Design review of a minibinder against a four helix bundle protein

The target is a four helix bundle protein from Pseudomonadota, with this sequence: MQLVEAVYRATASFPSDERLGLMAQMRRAAVSVPSNIAEGAARRSTSDYLRHLSFARGSLAELSTQLEIARRLGFHDSAADAELLDRTYARLNALIRSHERRIREPDVSSESPIPDPQSHA

The starting binder is: SDDDDEEFKKKLEEFKKDMSQLILIQILRLKSENVKDIFAKAAEIALALPDDDVVDDEEFKKLLKFAEDEGVDPEEFKHQVKTFARFQKAELQ

Backbone model:
């Protein structure tokens, strides 16, 4: 991060092309998140769905890094956008953990236990 | 468990709400007000129709042309609209 930030700062006087390029990268990262989730939802395997949620998390992390770079370089200055992104990332993590519990803790069929012999007097 | 499934569906809807807003902000950032309006109208059509029917819709075709006239790549615009709509329609399988 510091090396990348230093390079961007050294070129801060450049034309807005660098700003537009970073914003285009952010758009592509943002679109990748819903693409992965829609693809995962179409699958029949819960393990495949988890894999696509993890891909979506990677794309959202990329967007988060790009937003931080943009904010530090003065290309973008919306605290509301940063808060939304942080909340969205936290919600995705919670969603992934919830899905992991679904596949790691299968239903216990307690209503189909070994029949309990009646105790007779 | 049914409780784990219900919790997952709730978290999915919460995530979809916030992520949808984030997607729109990123897609529409630096776009003209005309492009934003065109996207909103196109998205409404895409949400109302089966995915395969969207590209044949006459109003959607007009909106693609309007976006192209505003300098937006029509294939990129079409992809973004359909991706947004598909995401909004996504359900737990």
């Amino acid at each position: 991060m510091q090396l990348v930030e230093a390079v961007y700062r050294a070129t801060a006087s450049f034309p807005s092309d660098e700003r537009l390029g970073l914003m285009a990268q952010m758009r592509r990262a943002a679109v990748s998140v819903p693409s992965n989730i829609a693809e995962g939802a179409a699958r029949r395997s819960t393990s495949d769905y988890l894999r696509h949620l993890s891909f979506a998390r990677g794309s959202l992390a990329e967007l988060s890094t790009q937003l931080e770079i943009a904010r530090r370089l003065g290309f973008h200055d919306s605290a509301a956008d940063a808060e939304l992104l942080d909340r969205t990332y936290a919600r995705l993590n919670a969603l992934i953990r919830s899905h992991e519990r679904r596949i790691r803790e299968p239903d216990v069929s307690s209503e189909s236990p070994i029949p309990d012999p009646q105790s007779h007097a | 468990s049914d409780d784990d499934d219900e919790e997952f569906k709730k978290k999915l809807e919460e995530f979809k709400k916030d992520m949808s807003q984030l997607i729109l902000i990123q897609i529409l950032r630096l776009k003209s007000e005309n492009v934003k309006d065109i996207f909103a109208k196109a998205a409404e059509i895409a949400l109302a129709l089966p995915d395969d029917d969207v590209v044949d819709d006459e109003e959607f075709k007009k909106l693609l042309k309007f976006a192209e006239d505003e300098g937006v790549d029509p294939e990129e615009f079409k992809h973004q609209v359909k991706t947004f709509a598909r995401f909004q329609k996504a359900e737990l399988q």

All structures and binding outcomes here come from computation, and none has been measured.

The first variant combines K11D and L12F in the binder's first helix, where K11 lies against target A94, L95 and S98, and L12 touches target L95. Predicted stability is about unchanged, so neither mutation is kept. F12 reaches target I37 as well as L95, while D11 gives up nearly all the lysine's contact and binder E7 loses its salt bridge to target R101. A gain and a loss may be cancelling.

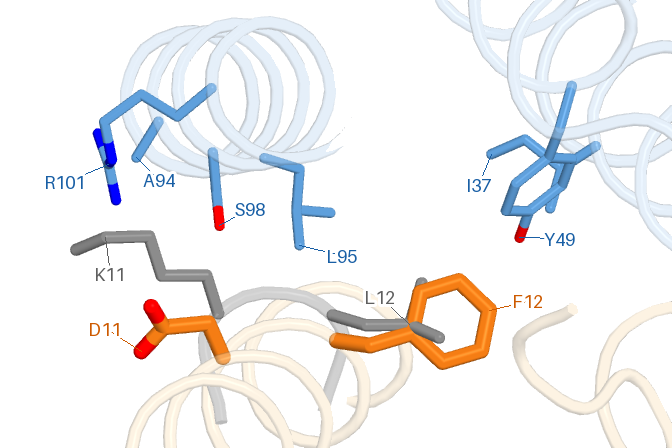
K11D and L12F near target I37, A94, L95 and S98, with old side chains gray, new ones orange and target residues blue. Dashes in these pictures mark polar contacts in a single prediction; a bond that most other predictions lack is treated as absent in the text.

Q26F changes a glutamine near the end of that helix, nestled among target R27, A30 and L63. It is predicted to destabilize the complex severely. No reliable binding geometry emerges; a rigid ring may be too bulky for this site.

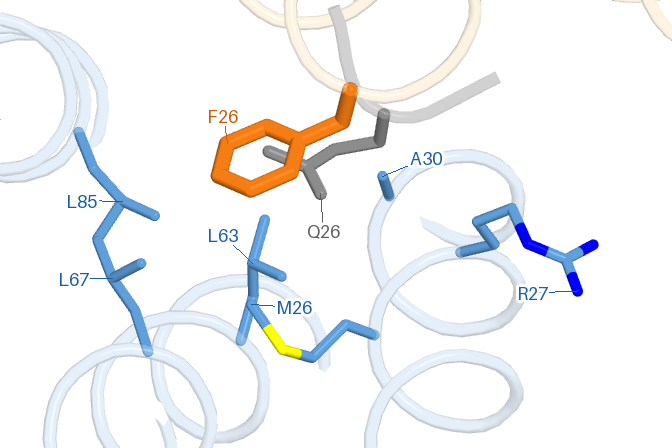
Q26F among target M26, R27, A30 and L63.

Next, Q26H is paired with D18M, which replaces a first-helix aspartate that touches target L84 and forms salt bridges with R87 and R91. The predicted destabilization is large, and the binder's placement becomes uncertain. Lost charge pairing or a poorly fitting histidine ring could each be responsible.

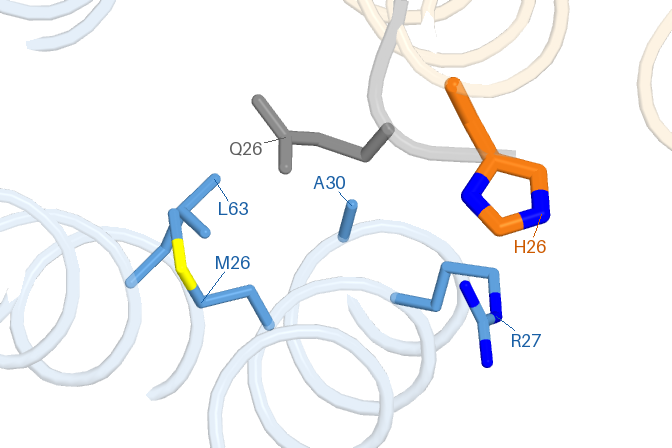
Q26H, overlaid on the earlier pose, beside target R27, A30 and L63.

Q26D comes with D5A, at a first-helix position that forms a salt bridge with target R102. Together they are predicted to destabilize the complex greatly, leaving no dependable structure. Alanine cannot keep the bridge, and aspartate may bring charge too near target L63, but the effects cannot be separated.

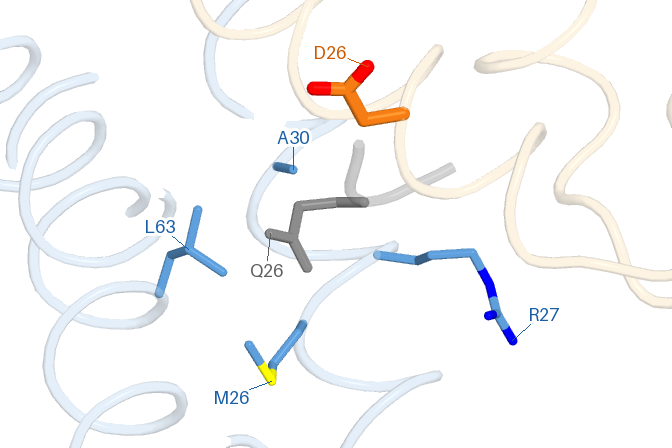
Q26D, overlaid on the earlier pose, beside target R27, A30 and L63.

E14W and I25H also alter the first helix, where E14 lies along target R91 in a salt bridge and I25 grazes target D81 and L84. This variant is predicted to destabilize the complex sharply. Its bound arrangement is unresolved, though trading a complementary charge for a large ring is one plausible cost.

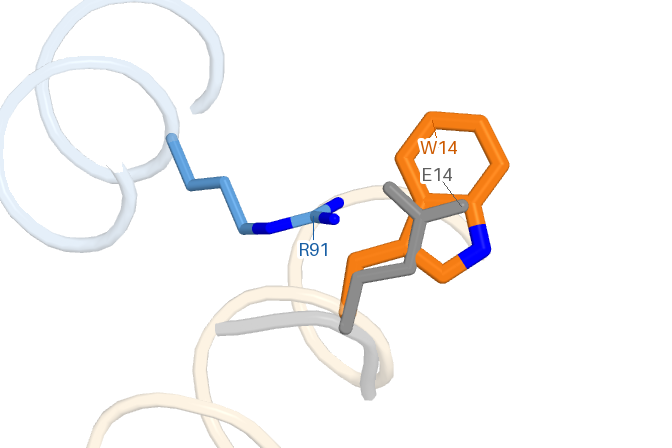
E14W next to target R91.

L92P changes a leucine in the binder's terminal loop that rests on target R102. It is predicted to stabilize the complex, making this the best design so far. Proline only brushes target Y49 and R102, so added packing does not explain the gain; it may instead restrain a flexible tail.

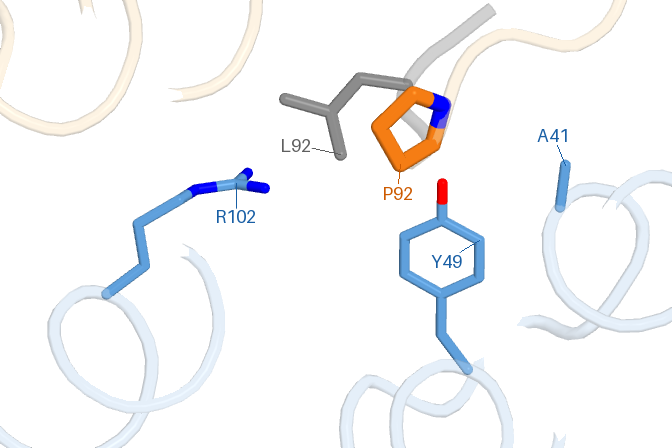
L92P near target A41, Y49 and R102.

With P92 carried forward, F8D replaces a first-helix ring surrounded by target Y49, L95, S98, H99 and R102. A large destabilization is predicted. The aspartate hydrogen bonds to target S98, touches H99 and pairs with R102, but loses Y49 and L95, and binder F15 also slips off target L95. The new polar contacts apparently cannot replace the buried nonpolar surface.

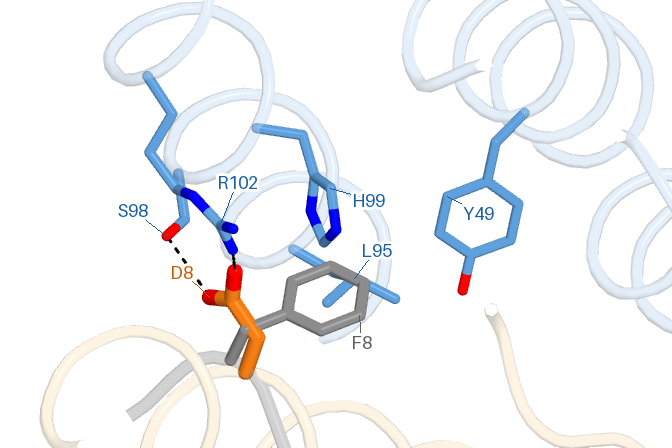
F8D among target Y49, L95, S98, H99 and R102.

Q26I returns to the glutamine beside target R27, A30 and L63. The mutation is predicted to destabilize the complex strongly. Isoleucine keeps target A30 and L63 and exchanges R27 for M26, while binder I27 and R86 lose target V31 and A38, respectively. With these neighbors, the branched side chain may shift how the helix sits.

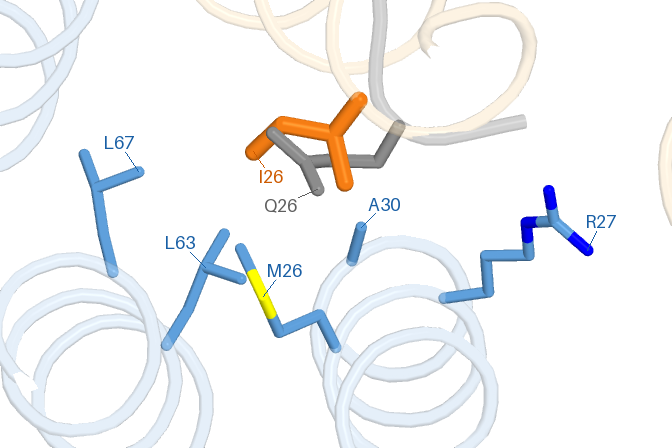
Q26I among target M26, R27, A30 and L63.

L12I swaps the binder leucine touching target L95 for its isomer. It is predicted to destabilize the complex severely, with no trustworthy placement. Branching close to the backbone may suit this helix poorly or leave target L95 less well covered.

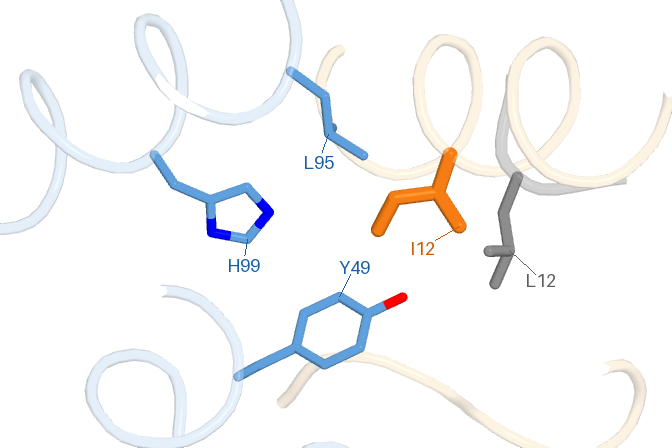
L12I near target Y49, L95 and H99.

S1H and F8E change the binder's first residue, which skims target E105, and the ring lying between target Y49, L95 and their neighbors. The pair is predicted to destabilize the complex greatly. H1 lightly meets target R102, E8 holds only target H99, and binder K11 and F15 both lose target L95. As with F8D, the missing ring is the likely cause.

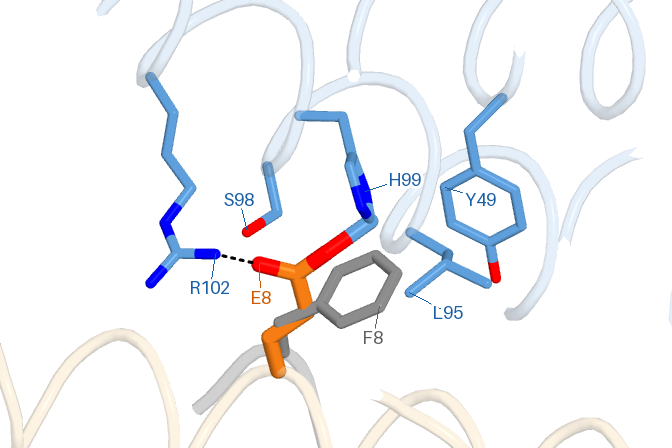
F8E among target Y49, L95, H99 and R102.

In the binder's fifth helix, H79N replaces a histidine in marginal contact with target V31. Predicted stability stays about level, and H79 is retained. Asparagine makes no lasting contact, but there was probably little to lose.

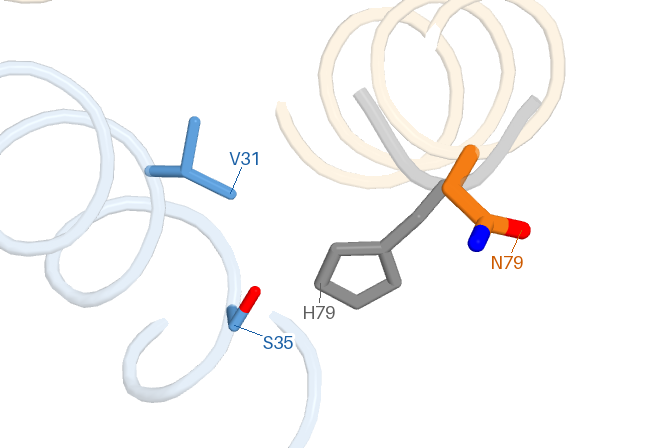
H79N near target V31 and S35.

Q21M, L22V and F87S come together. Binder Q21 touches target L84, L22 sits among target L63, L84, L85 and T88, and fifth-helix F87 covers target P34 and I37. A large destabilization is predicted, without a well-defined complex. Shrinking two hydrophobic side chains probably leaves gaps, though no single mutation can be blamed.

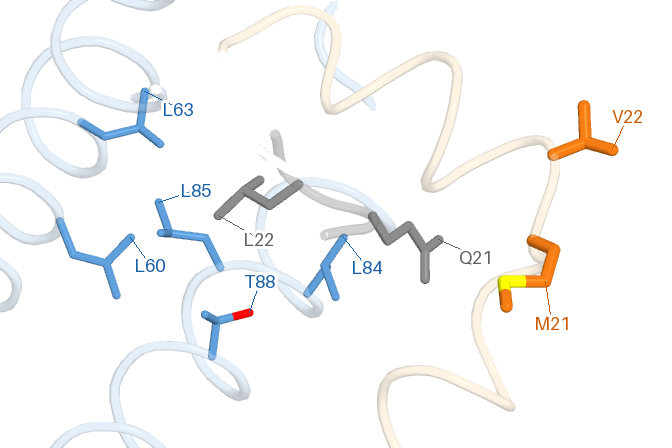
L22V and Q21M, overlaid on the earlier pose, near target L63, L84, L85 and T88.

D18Y and L22T alter the binder aspartate bridging target R87 and R91 and the leucine in that same pocket. They are predicted to destabilize the complex heavily, and the binding mode is unclear. Tyrosine lacks the charge and threonine is smaller and more polar than leucine, so both may contribute.

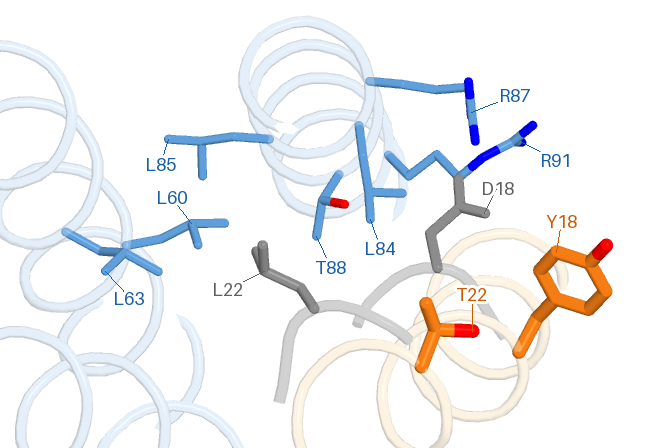
D18Y and L22T, overlaid on the earlier pose, near target L63, L84, R87 and R91.

E14Q and P92M change the binder glutamate paired with target R91 and the tail proline close to target Y49 and R102. The predicted result is a much less stable complex. Q14 still lies along target R91, with a hydrogen bond replacing the salt bridge, and M92 rests on target R102. Weaker charge attraction, a looser tail or both could account for it.

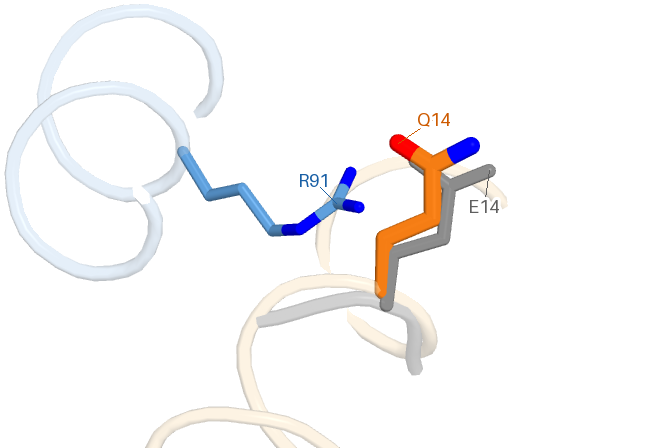
E14Q next to target R91.

L12F, at the leucine touching target L95, is now joined by D37E, at a second-helix binder position with no persistent target contact. This variant is predicted to stabilize the complex and becomes the best design so far. F12 spans target I37 and L95, and binder M19 gains target A30, although the fifth helix loses some packing. E37 remains clear of the target, so the larger ring is the likelier contributor, but neither mutation is tested alone.

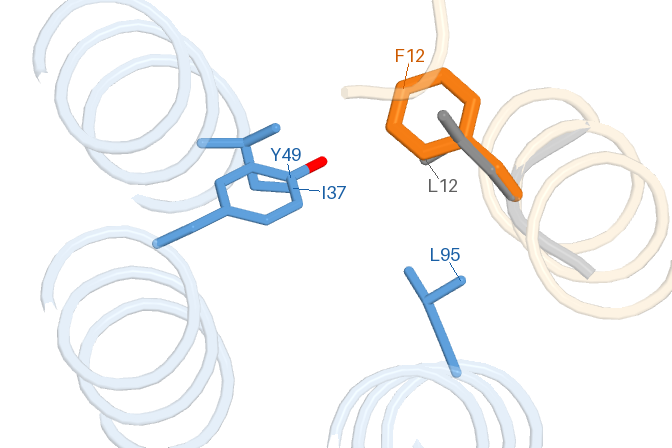
L12F among target I37, Y49 and L95.

On the design carrying F12, E37 and P92, the next mutations are K11L, Q21L and F87M. Binder K11 lies on target A94, L95 and S98, Q21 on target L84, and F87 on target P34. The combination is predicted to destabilize the complex strongly. L21 and M87 keep those partners, but L11 loses target S98, binder F8 loses a backbone hydrogen bond to that serine, and binder I27 leaves target V31. Loosening around the serine may matter, though the contacts explain the size of the effect poorly.

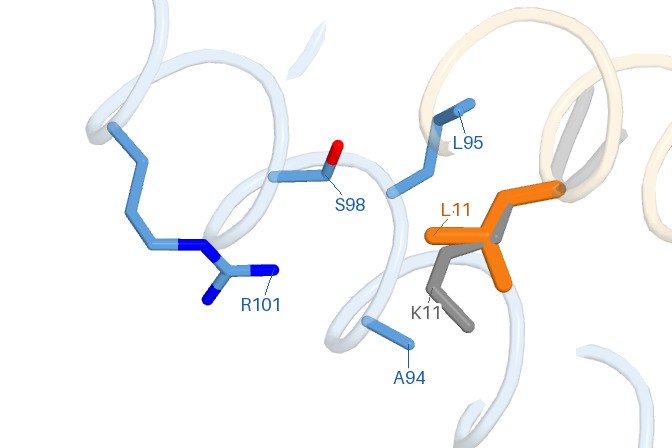
K11L near target A94, L95, S98 and R101.

Another variant combines I23F, Q26I and E91L. In the binder's first helix, I23 touches target P34 and Q26 meets target R27, A30 and L63, while E91 in its tail has no regular partner. The three are predicted to stabilize the complex and are kept. F23 spreads across target A30, V31 and P34, I26 meets target M26, R27 and A30, and L91 just reaches target A41. Binder R29 gains a hydrogen bond to the backbone of target F75, and binder H79 and T83 pick up target V31 and S35, while binder M19 and I27 shed contacts. Since Q26I alone was strongly unfavorable, its effect seems to depend on context, perhaps on F23 one turn away, though F12, E37 and L91 also differ.

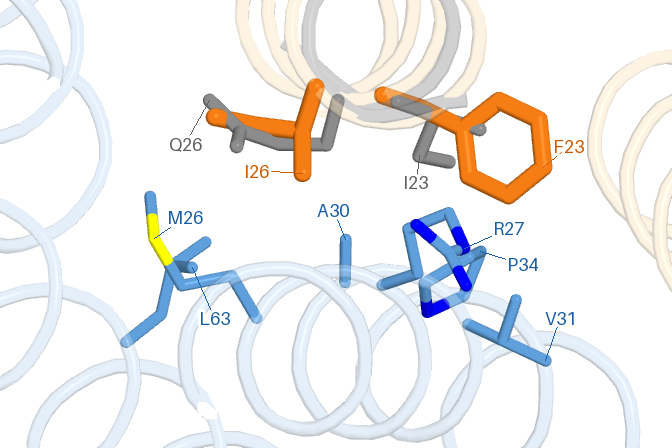
Q26I and I23F near target M26, R27, A30, V31 and P34.

This variant is the best overall. It carries L12F, I23F, Q26I, D37E, E91L and L92P, and is predicted to form a far more stable complex than the starting binder. Its sequence is: SDDDDEEFKKKFEEFKKDMSQLFLIIILRLKSENVKEIFAKAAEIALALPDDDVVDDEEFKKLLKFAEDEGVDPEEFKHQVKTFARFQKALPQ

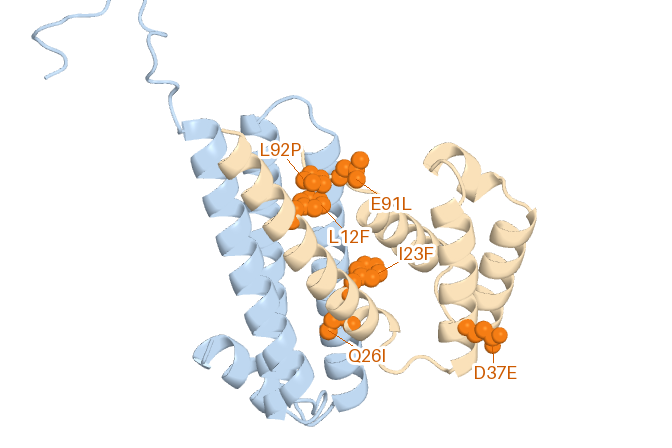
The final complex, with the target pale blue, the binder pale orange and the mutated side chains as orange spheres.

The predictions favor a binder whose first helix lays large hydrophobic side chains along the target: aromatic rings at 8, 12 and 15 around target L95, leucine at 22 against target L63, L84 and L85, and F23 together with I26 around target A30. Beside that strip they favor acidic residues at binder 14 and 18, facing target R91 and R87, with lysine retained at 11 and proline at 92. Binder T83 and F87 add cover over target P34. Several of these preferences rest on combined mutations, and those for F15 and T83 on contacts alone. The changes to avoid, by these predictions, are acids at binder 8, isoleucine at 12, substitutions at 26 without a change in neighboring packing, and combinations that shrink L22, replace F87 or remove the acids facing the target's arginines.